The target is 7,8-dihydroneopterin aldolase from Bacillales, an enzyme of folate biosynthesis. Its binding site here spans strand residues, a short helix and a proline-rich loop.

Target sequence: MDYIHVKDMEFWGNHGVFPEETRLGQRFRLSVSLALSLKEAGELDDLNKSVNYGDVFMRCERIMEGSPVKLLETLAETVANDLLTTYKGLVEGCRVEVIKPDPPIPGHYKEVSVEITRGRFS

Starting minibinder, 63 residues: GYDNLNKDERKIAYLLVKRYYENLDDEEVKEDAKEQMQEILGLSMDEYLEEYKPYLDAMFLRR

Computed backbone of the complex, before any changes:
Amino acid sequence: MDYIHVKDMEFWGNHGVFPEETRLGQRFRLSVSLALSLKEAGELDDLNKSVNYGDVFMRCERIMEGSPVKLLETLAETVANDLLTTYKGLVEGCRVEVIKPDPPIPGHYKEVSVEITRGRFS
Amino acid sequence: GYDNLNKDERKIAYLLVKRYYENLDDEEVKEDAKEQMQEILGLSMDEYLEEYKPYLDAMFLRR
């Protein structure tokens, strides 16, 4: 299984369960990995046999900077479903990690994230 | 007020407040962040910090 990674995309959204998150907004990071065979695309130099990572970015941006949701899990699920549906027949699985770098939760830690895997990823 | 800011302006407010919290020991950086908030956004940093203090402390302190 081969992979396309789009790592550490940064977006701004109003997602979260706190009213201040909904009102003020914050940054989010998103990493996606798409599982597919890259052999034919590489041998033929043919983008139609691969996935355009620019398209992946724009689709992720639409979701992450769109309507607010409460949970990081909801963002991750929405992204995973969109990518698997959009690239059906080429992408077999994906991994999605949604990161909240500045969570409004007291303590000593770097960040909080949710990571999910959908479809045939490995 | 804050409710009148568009998305880009809210991002600027967030970044200025974050810069303030990252430089609590540097009075020049803190004062600059306050001045920029007033000049760019028409907002008082001191009033903003007061209004959202528990939330902002939770978000930016001790990280």

The binder's first helix lies against target Trp12, Gln26 and Arg27. Its third helix runs from target Glu20 and Leu24 toward Pro104, and its tail follows the target's loop. All structures and binding effects described here are computed predictions rather than measurements.

Each candidate is made from the best design so far, called the reference, and compared with it. Substitutions carry forward only when a candidate becomes the new reference.

Q: Where does changing binder lysine 11 to arginine leave the candidate relative to the reference?

A: Level with it in predicted binding. Both side chains rest against target Trp12, and both are long and positively charged, which probably makes them interchangeable here. Lys11 stays.

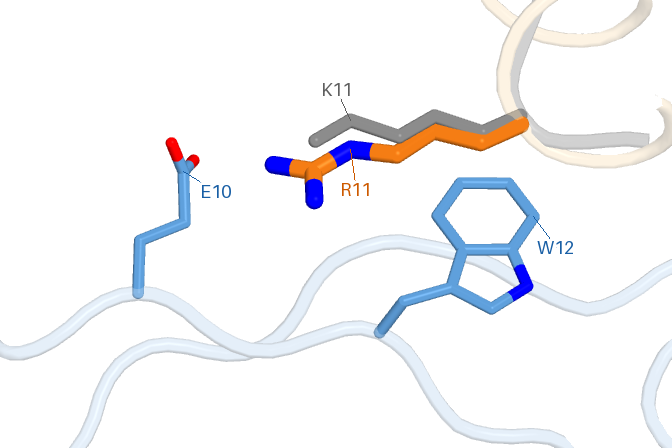
Lysine 11 to arginine near target Glu10 and Trp12, with the old side chain gray, the new one orange and target residues blue. Dashes in these pictures mark polar contacts in a single prediction; the text counts only contacts that most of the models share.

Q: Should binder arginine 10 to glutamine go into affinity maturation?

A: Yes; it is predicted to boost binding greatly. Arg10 hydrogen-bonds to the backbone of target Arg23, whereas Gln10 hydrogen-bonds to target Trp12 and Asn14 and lies against Trp12 and Leu24. The shorter amide, able to both donate and accept hydrogen bonds, seems to fit this spot more closely. Hydrogen bonds also appear from binder Lys7 to the target's Glu65 backbone and from binder Tyr14 to target Arg27. This candidate becomes the reference.

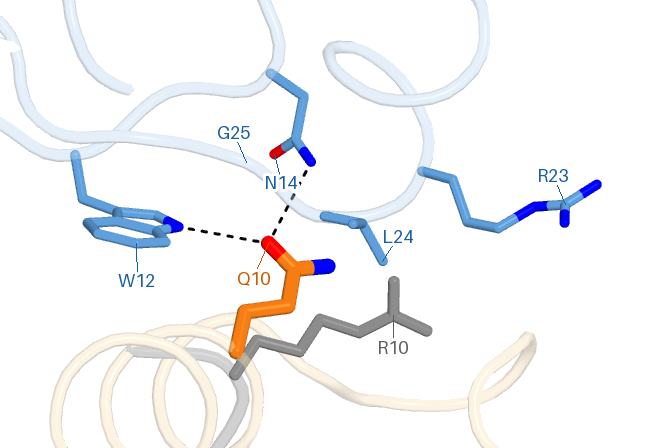
Arginine 10 to glutamine, with target Trp12, Asn14, Arg23 and Leu24.

Q: Is changing binder leucine 15 to aspartate going to make binding worse?

A: No, better, according to the prediction. Leu15 has no lasting target contact in the reference, while Asp15 forms a salt bridge with target Arg27. Binder Lys18 and Phe60 also pick up contacts with target Asp102, although binder Tyr14 lets go of Arg27. Improved charge pairing plausibly outweighs that loss, and Asp15 joins the reference.

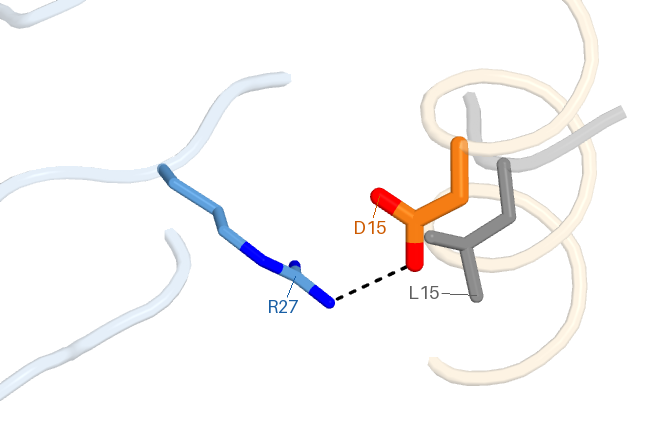
Leucine 15 to aspartate, beside target Arg27.

Q: Would you expect binder glutamine 10 to glutamate to destabilise the complex?

A: No, modelled stability stays about the same. Glu10 keeps the hydrogen bond and packing with target Trp12 but drops the bond to Asn14. The two side chains have nearly the same shape, suggesting that the fit against Trp12 matters most. Gln10 remains.

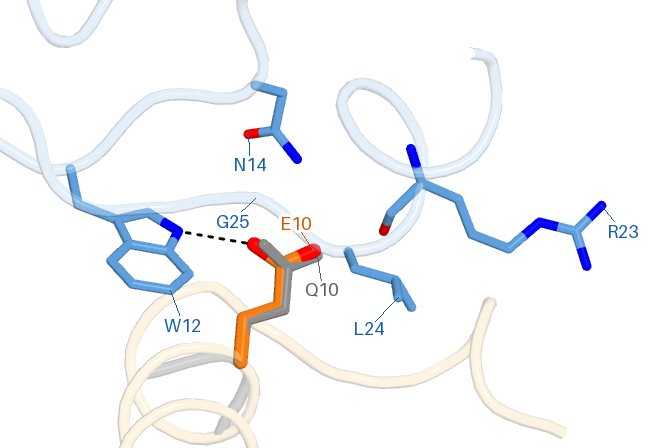
Glutamine 10 to glutamate, near target Trp12 and Asn14.

Q: How does a candidate changing binder phenylalanine 60 to lysine stand against the reference?

A: Far behind in predicted binding. Phe60 leans on target Asp102, but Lys60 finds no steady partner, despite a charge that could complement the aspartate. Binder Arg62 also loses contacts with target Pro103 and Tyr109, while binder Tyr52 gains a hydrogen bond to target Arg23. The ring may help position the binder's tail.

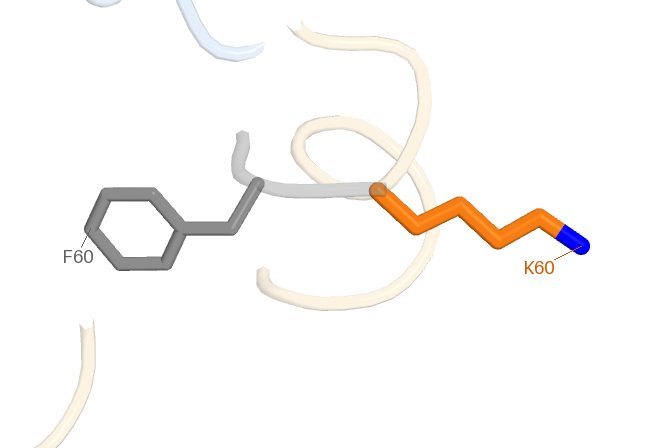
Phenylalanine 60 to lysine, with the old binder laid onto the new pose and no target residue close enough to draw.

Q: Is binder tyrosine 14 to lysine a substitution to carry forward?

A: No; it is predicted to undermine binding severely. Tyr14 touches target Trp12, Gln26 and Asp102 and hydrogen-bonds to Asp102. With lysine, the binder cannot be placed reliably, so there are no new contacts to interpret. A flexible, charged chain presumably cannot replace a ring that bridges the target's strands and loop.

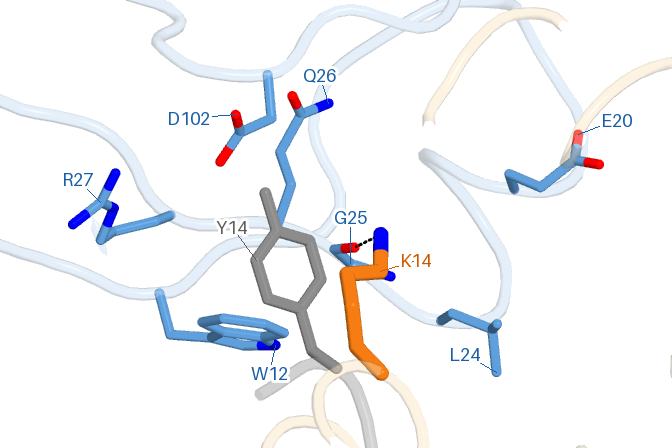
Tyrosine 14 to lysine, with target Trp12, Gln26, Arg27 and Asp102.

Q: Will the candidate with binder tyrosine 55 to tryptophan bind worse?

A: Yes, far worse in the model. Tyr55 sits among target Glu20, Glu21, Leu24 and Pro104. Trp55 reaches Phe18 but gives up Leu24, and binder Tyr52 loses touch with target Glu20. The double ring may be too bulky to settle into this space.

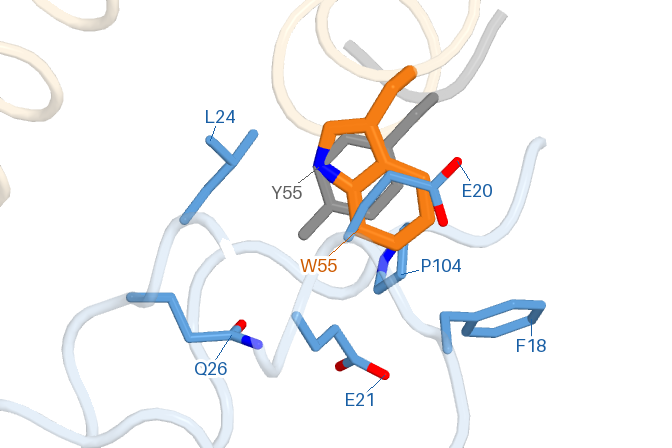
Tyrosine 55 to tryptophan, among target Phe18, Glu20, Glu21, Leu24 and Pro104.

Q: Would binder tyrosine 55 to phenylalanine make the complex less stable?

A: No, its computed stability is about unchanged. Phe55 retains all of tyrosine's packing partners and adds target Phe18. The hydroxyl therefore looks dispensable, but removing it brings no clear benefit, so Tyr55 stays.

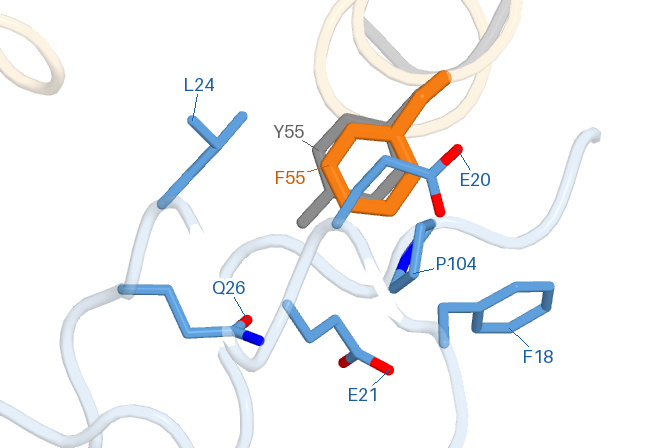
Tyrosine 55 to phenylalanine, among target Phe18, Glu20, Glu21, Leu24 and Pro104.

Q: Where does binder tyrosine 55 to alanine place the candidate?

A: Far behind the reference in expected binding. Ala55 reaches only target Glu20, leaving Glu21, Leu24 and Pro104, and binder Tyr52 also parts from Glu20. A methyl group is probably too small to fill the gap between the target's helix and loop.

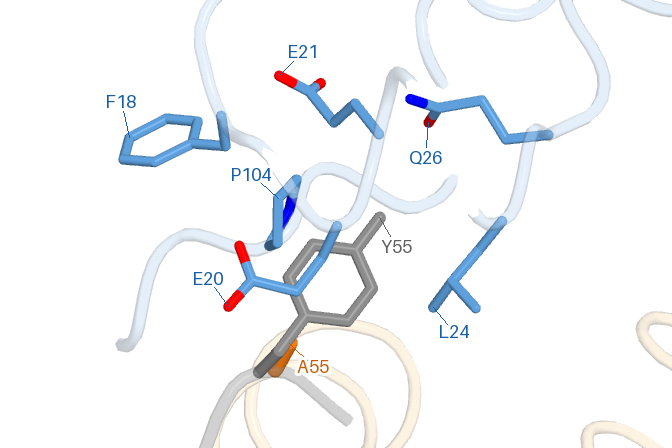
Tyrosine 55 to alanine, with target Glu20, Glu21, Leu24 and Pro104.

Q: Should binder tyrosine 55 to isoleucine be included in affinity maturation?

A: It is optional; predicted binding seems unaffected, and the reference keeps tyrosine. Ile55 touches target Glu20 and Pro104 without reaching Glu21 or Leu24. Binder Tyr52 trades target Glu20 for Arg23, and binder Tyr48 leaves target Leu24. A moderately large hydrophobic group apparently suffices. Since the Tyr52 contact with Glu20 disappears here too, its loss alone is unlikely to explain the tryptophan and alanine results.

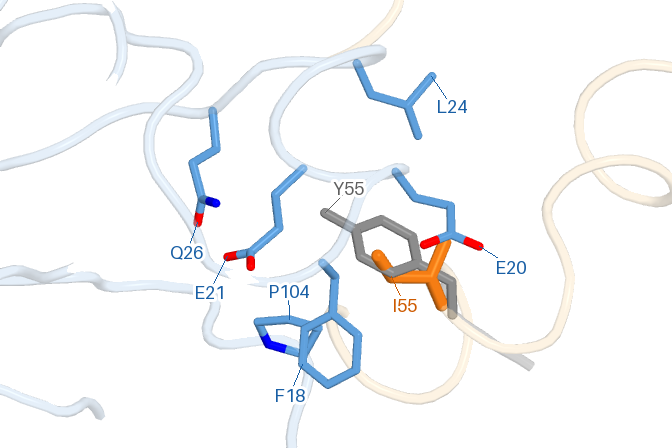
Tyrosine 55 to isoleucine, with target Glu20, Leu24 and Pro104.

Q: Is binder arginine 62 to valine going to weaken binding?

A: No, the candidate is expected to bind about equally. In the binder's tail, Arg62 hydrogen-bonds to the backbone of target Pro101 and Pro103 and rests on Gly107 and Tyr109. Val62 merely grazes target His108. The contacts do not explain why so much can be lost at no evident cost. Arg62 is retained.

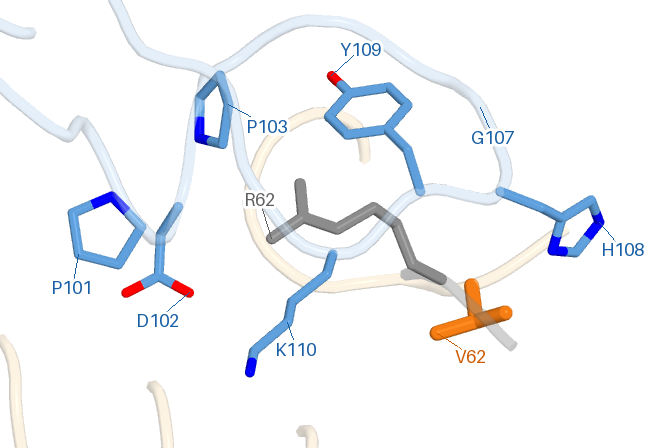
Arginine 62 to valine, beside target Pro101, Pro103, Gly107, His108 and Tyr109.

Q: Would you expect binder methionine 59 to valine to destabilise the complex?

A: No, the complex is predicted to be stabilised. Met59 spreads over target Gln26, Asp102 and Pro104, while Val59 touches only Pro104. Binder Tyr52 gains packing and a hydrogen bond with target Arg23, and binder Arg62 bonds to the target's Lys110 backbone. Meanwhile, binder Tyr14 leaves target Gln26, and binder Lys18 and Phe60 leave target Asp102. The compact side chain may let the helix seat better, though these mixed changes give no firm explanation. Val59 enters the reference.

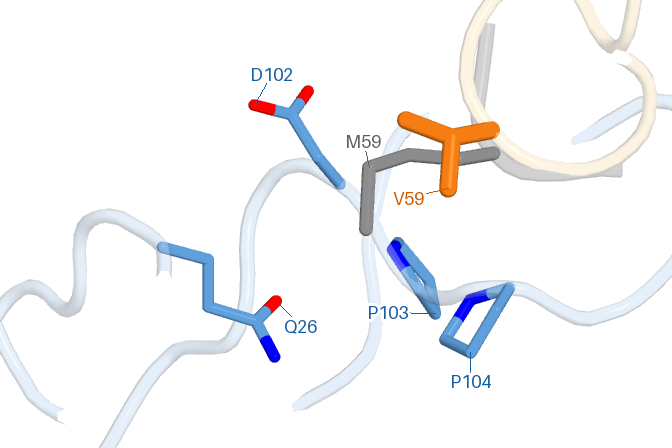
Methionine 59 to valine, with target Gln26, Asp102, Pro103 and Pro104.

Q: With Val59 in place, where does binder tyrosine 55 to tryptophan stand?

A: Behind the reference in modelled binding. Trp55 again exchanges target Leu24 for Phe18. Binder Tyr14 regains target Gln26, but binder Ala58 loses target Pro106 and binder Arg62 loses its bond to target Lys110. A smaller neighbour apparently does not make enough room for tryptophan.

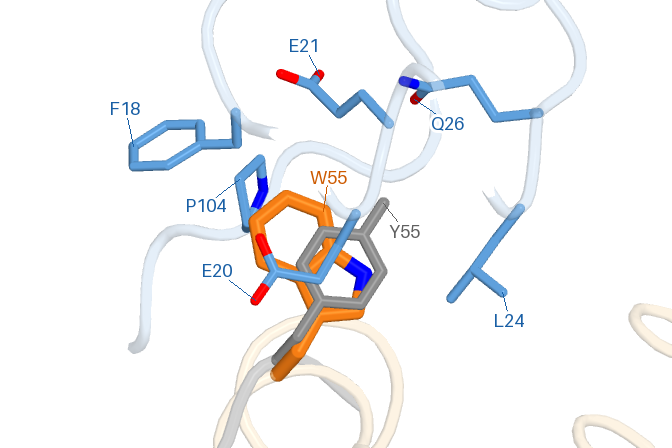
Tyrosine 55 to tryptophan, near target Phe18, Glu20, Leu24 and Pro104.

Q: Should binder tyrosine 55 to alanine and arginine 62 to methionine go forward together?

A: No; the pair is predicted to weaken binding greatly. Ala55 again touches only target Glu20. Met62 lies against target Pro106, Gly107 and His108 without arginine's hydrogen bonds. Binder Arg63 gains bonds to the target's loop backbone, but binder Tyr14 and Tyr52 lose theirs to target Asp102 and Arg23, respectively. Alanine's earlier result makes it a suspect, although methionine's share cannot be separated out.

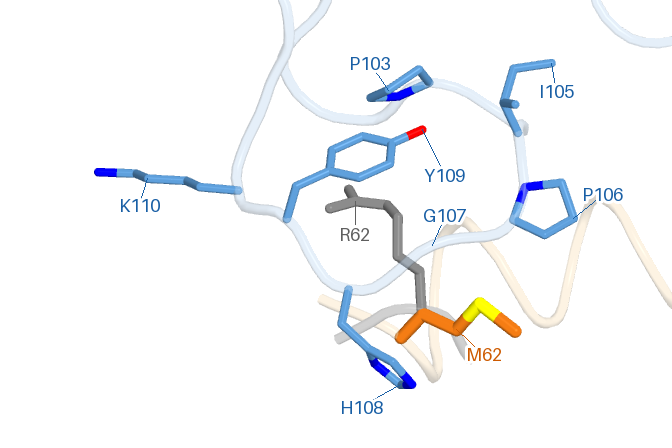
Arginine 62 to methionine, beside target Pro106, Gly107, His108 and Tyr109.

Q: Is the candidate with binder lysine 11 to asparagine going to bind worse?

A: Yes, much worse by prediction. Asn11 still touches target Trp12 and even adds a hydrogen bond to Arg27, while binder Arg62 loses target Gly107. These contacts hardly account for so large a drop. Lysine and arginine may cover the tryptophan ring better, and both favor a helix more than asparagine does.

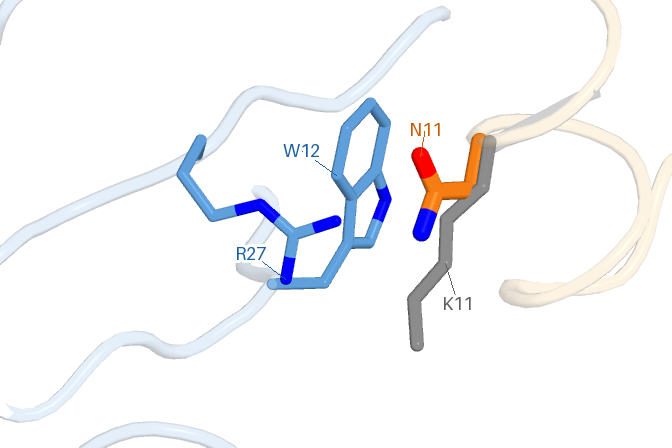
Lysine 11 to asparagine, with target Trp12 and Arg27.

Q: Would binder leucine 56 to valine be expected to loosen the complex?

A: Yes, the modelled complex is destabilised. Leu56 only brushes target Leu24, and Val56 has no persistent target contact, so the interface offers little explanation. Leucine may support the binder's own packing or its third helix better.

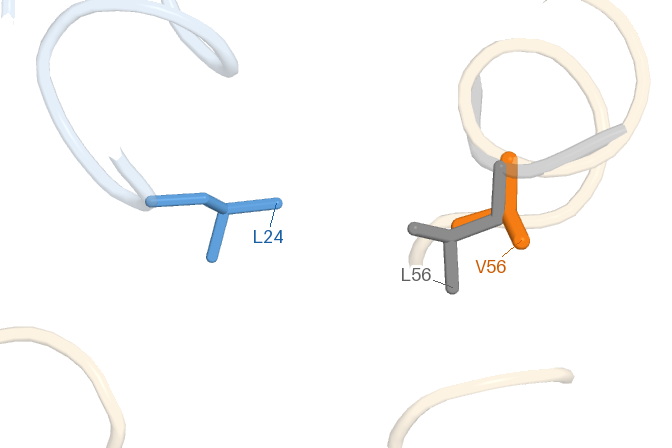
Leucine 56 to valine, near target Leu24.

Q: Where does a candidate combining binder aspartate 15 to arginine with tyrosine 55 to glutamate stand?

A: Far behind the reference in predicted binding, with no dependable model of the bound arrangement. In the reference, Asp15 pairs with target Arg27, and Tyr55 lies beside target Glu20 and Glu21. Each substitution would bring like charges together, so repulsion is plausible at either site, but neither can be blamed individually.

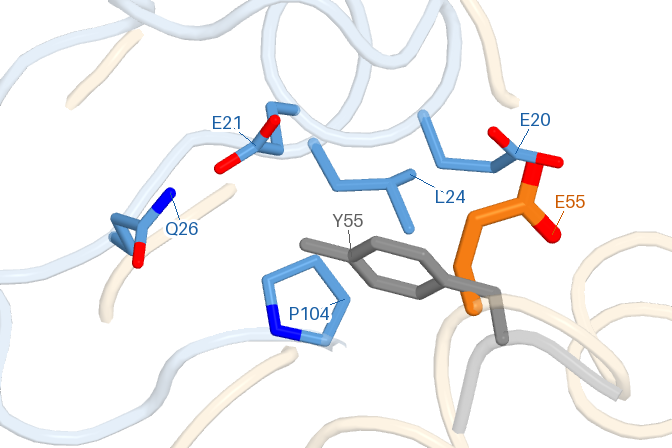
Tyrosine 55 to glutamate, laid onto the earlier design's pose, with target Glu20, Glu21, Leu24 and Pro104.

Q: Should binder lysine 11 to arginine and tyrosine 52 to phenylalanine go into affinity maturation together?

A: Yes; they are predicted to boost binding, and both enter the reference. Arg11 keeps target Trp12 and also lies against Arg27, despite their like charges. Phe52 stays on target Arg23 and Leu24 but loses the Glu20 contact and the hydrogen bond to Arg23. Binder Lys7 switches its hydrogen bond from target Glu65 to Asn14. Arg11 alone was neutral in a different background, so the gain could come from either substitution or both.

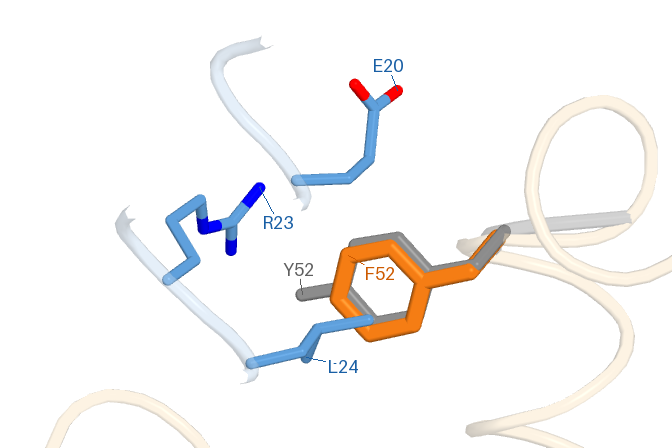
Tyrosine 52 to phenylalanine, with target Glu20, Arg23 and Leu24.

This candidate is the best overall, with a confidently modelled interface and far better predicted binding than the start. It carries Gln10, Arg11, Asp15, Phe52 and Val59.

Final sequence: GYDNLNKDEQRIAYDLVKRYYENLDDEEVKEDAKEQMQEILGLSMDEYLEEFKPYLDAVFLRR

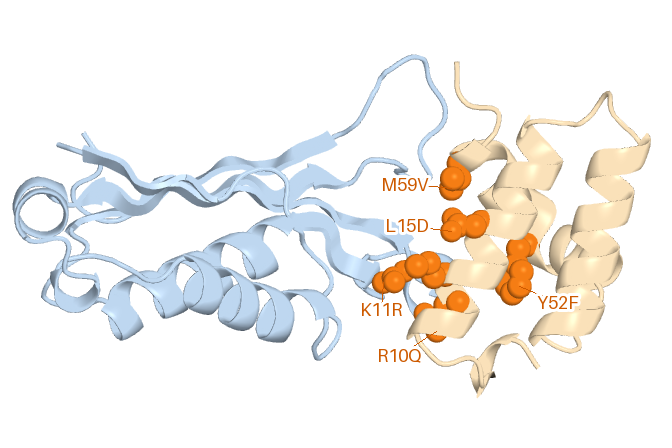
The whole final complex, with the target pale blue, the binder pale orange and side chains that differ from the start as orange spheres.

On the binder's first helix, the predictions favor close company for target Trp12: glutamine or glutamate at position 10, a long positive side chain at 11, and tyrosine at 14, which also reaches target Asp102. Aspartate at binder position 15 complements target Arg27.

On the third helix, they favor hydrophobic side chains of suitable size along target Leu24 and Pro104. Binder position 55 accepts tyrosine, phenylalanine or isoleucine, and 59 prefers valine to methionine. Phenylalanine suits 52, at least alongside Arg11. Binder Leu56 and Phe60 are worth keeping despite little direct contact, whereas 62 tolerates valine despite arginine's hydrogen bonds.

The predictions argue against asparagine at binder position 11, lysine at 14 or 60, alanine or tryptophan at 55, valine at 56, and the combination of arginine at 15 with glutamate at 55, which would face like charges on the target.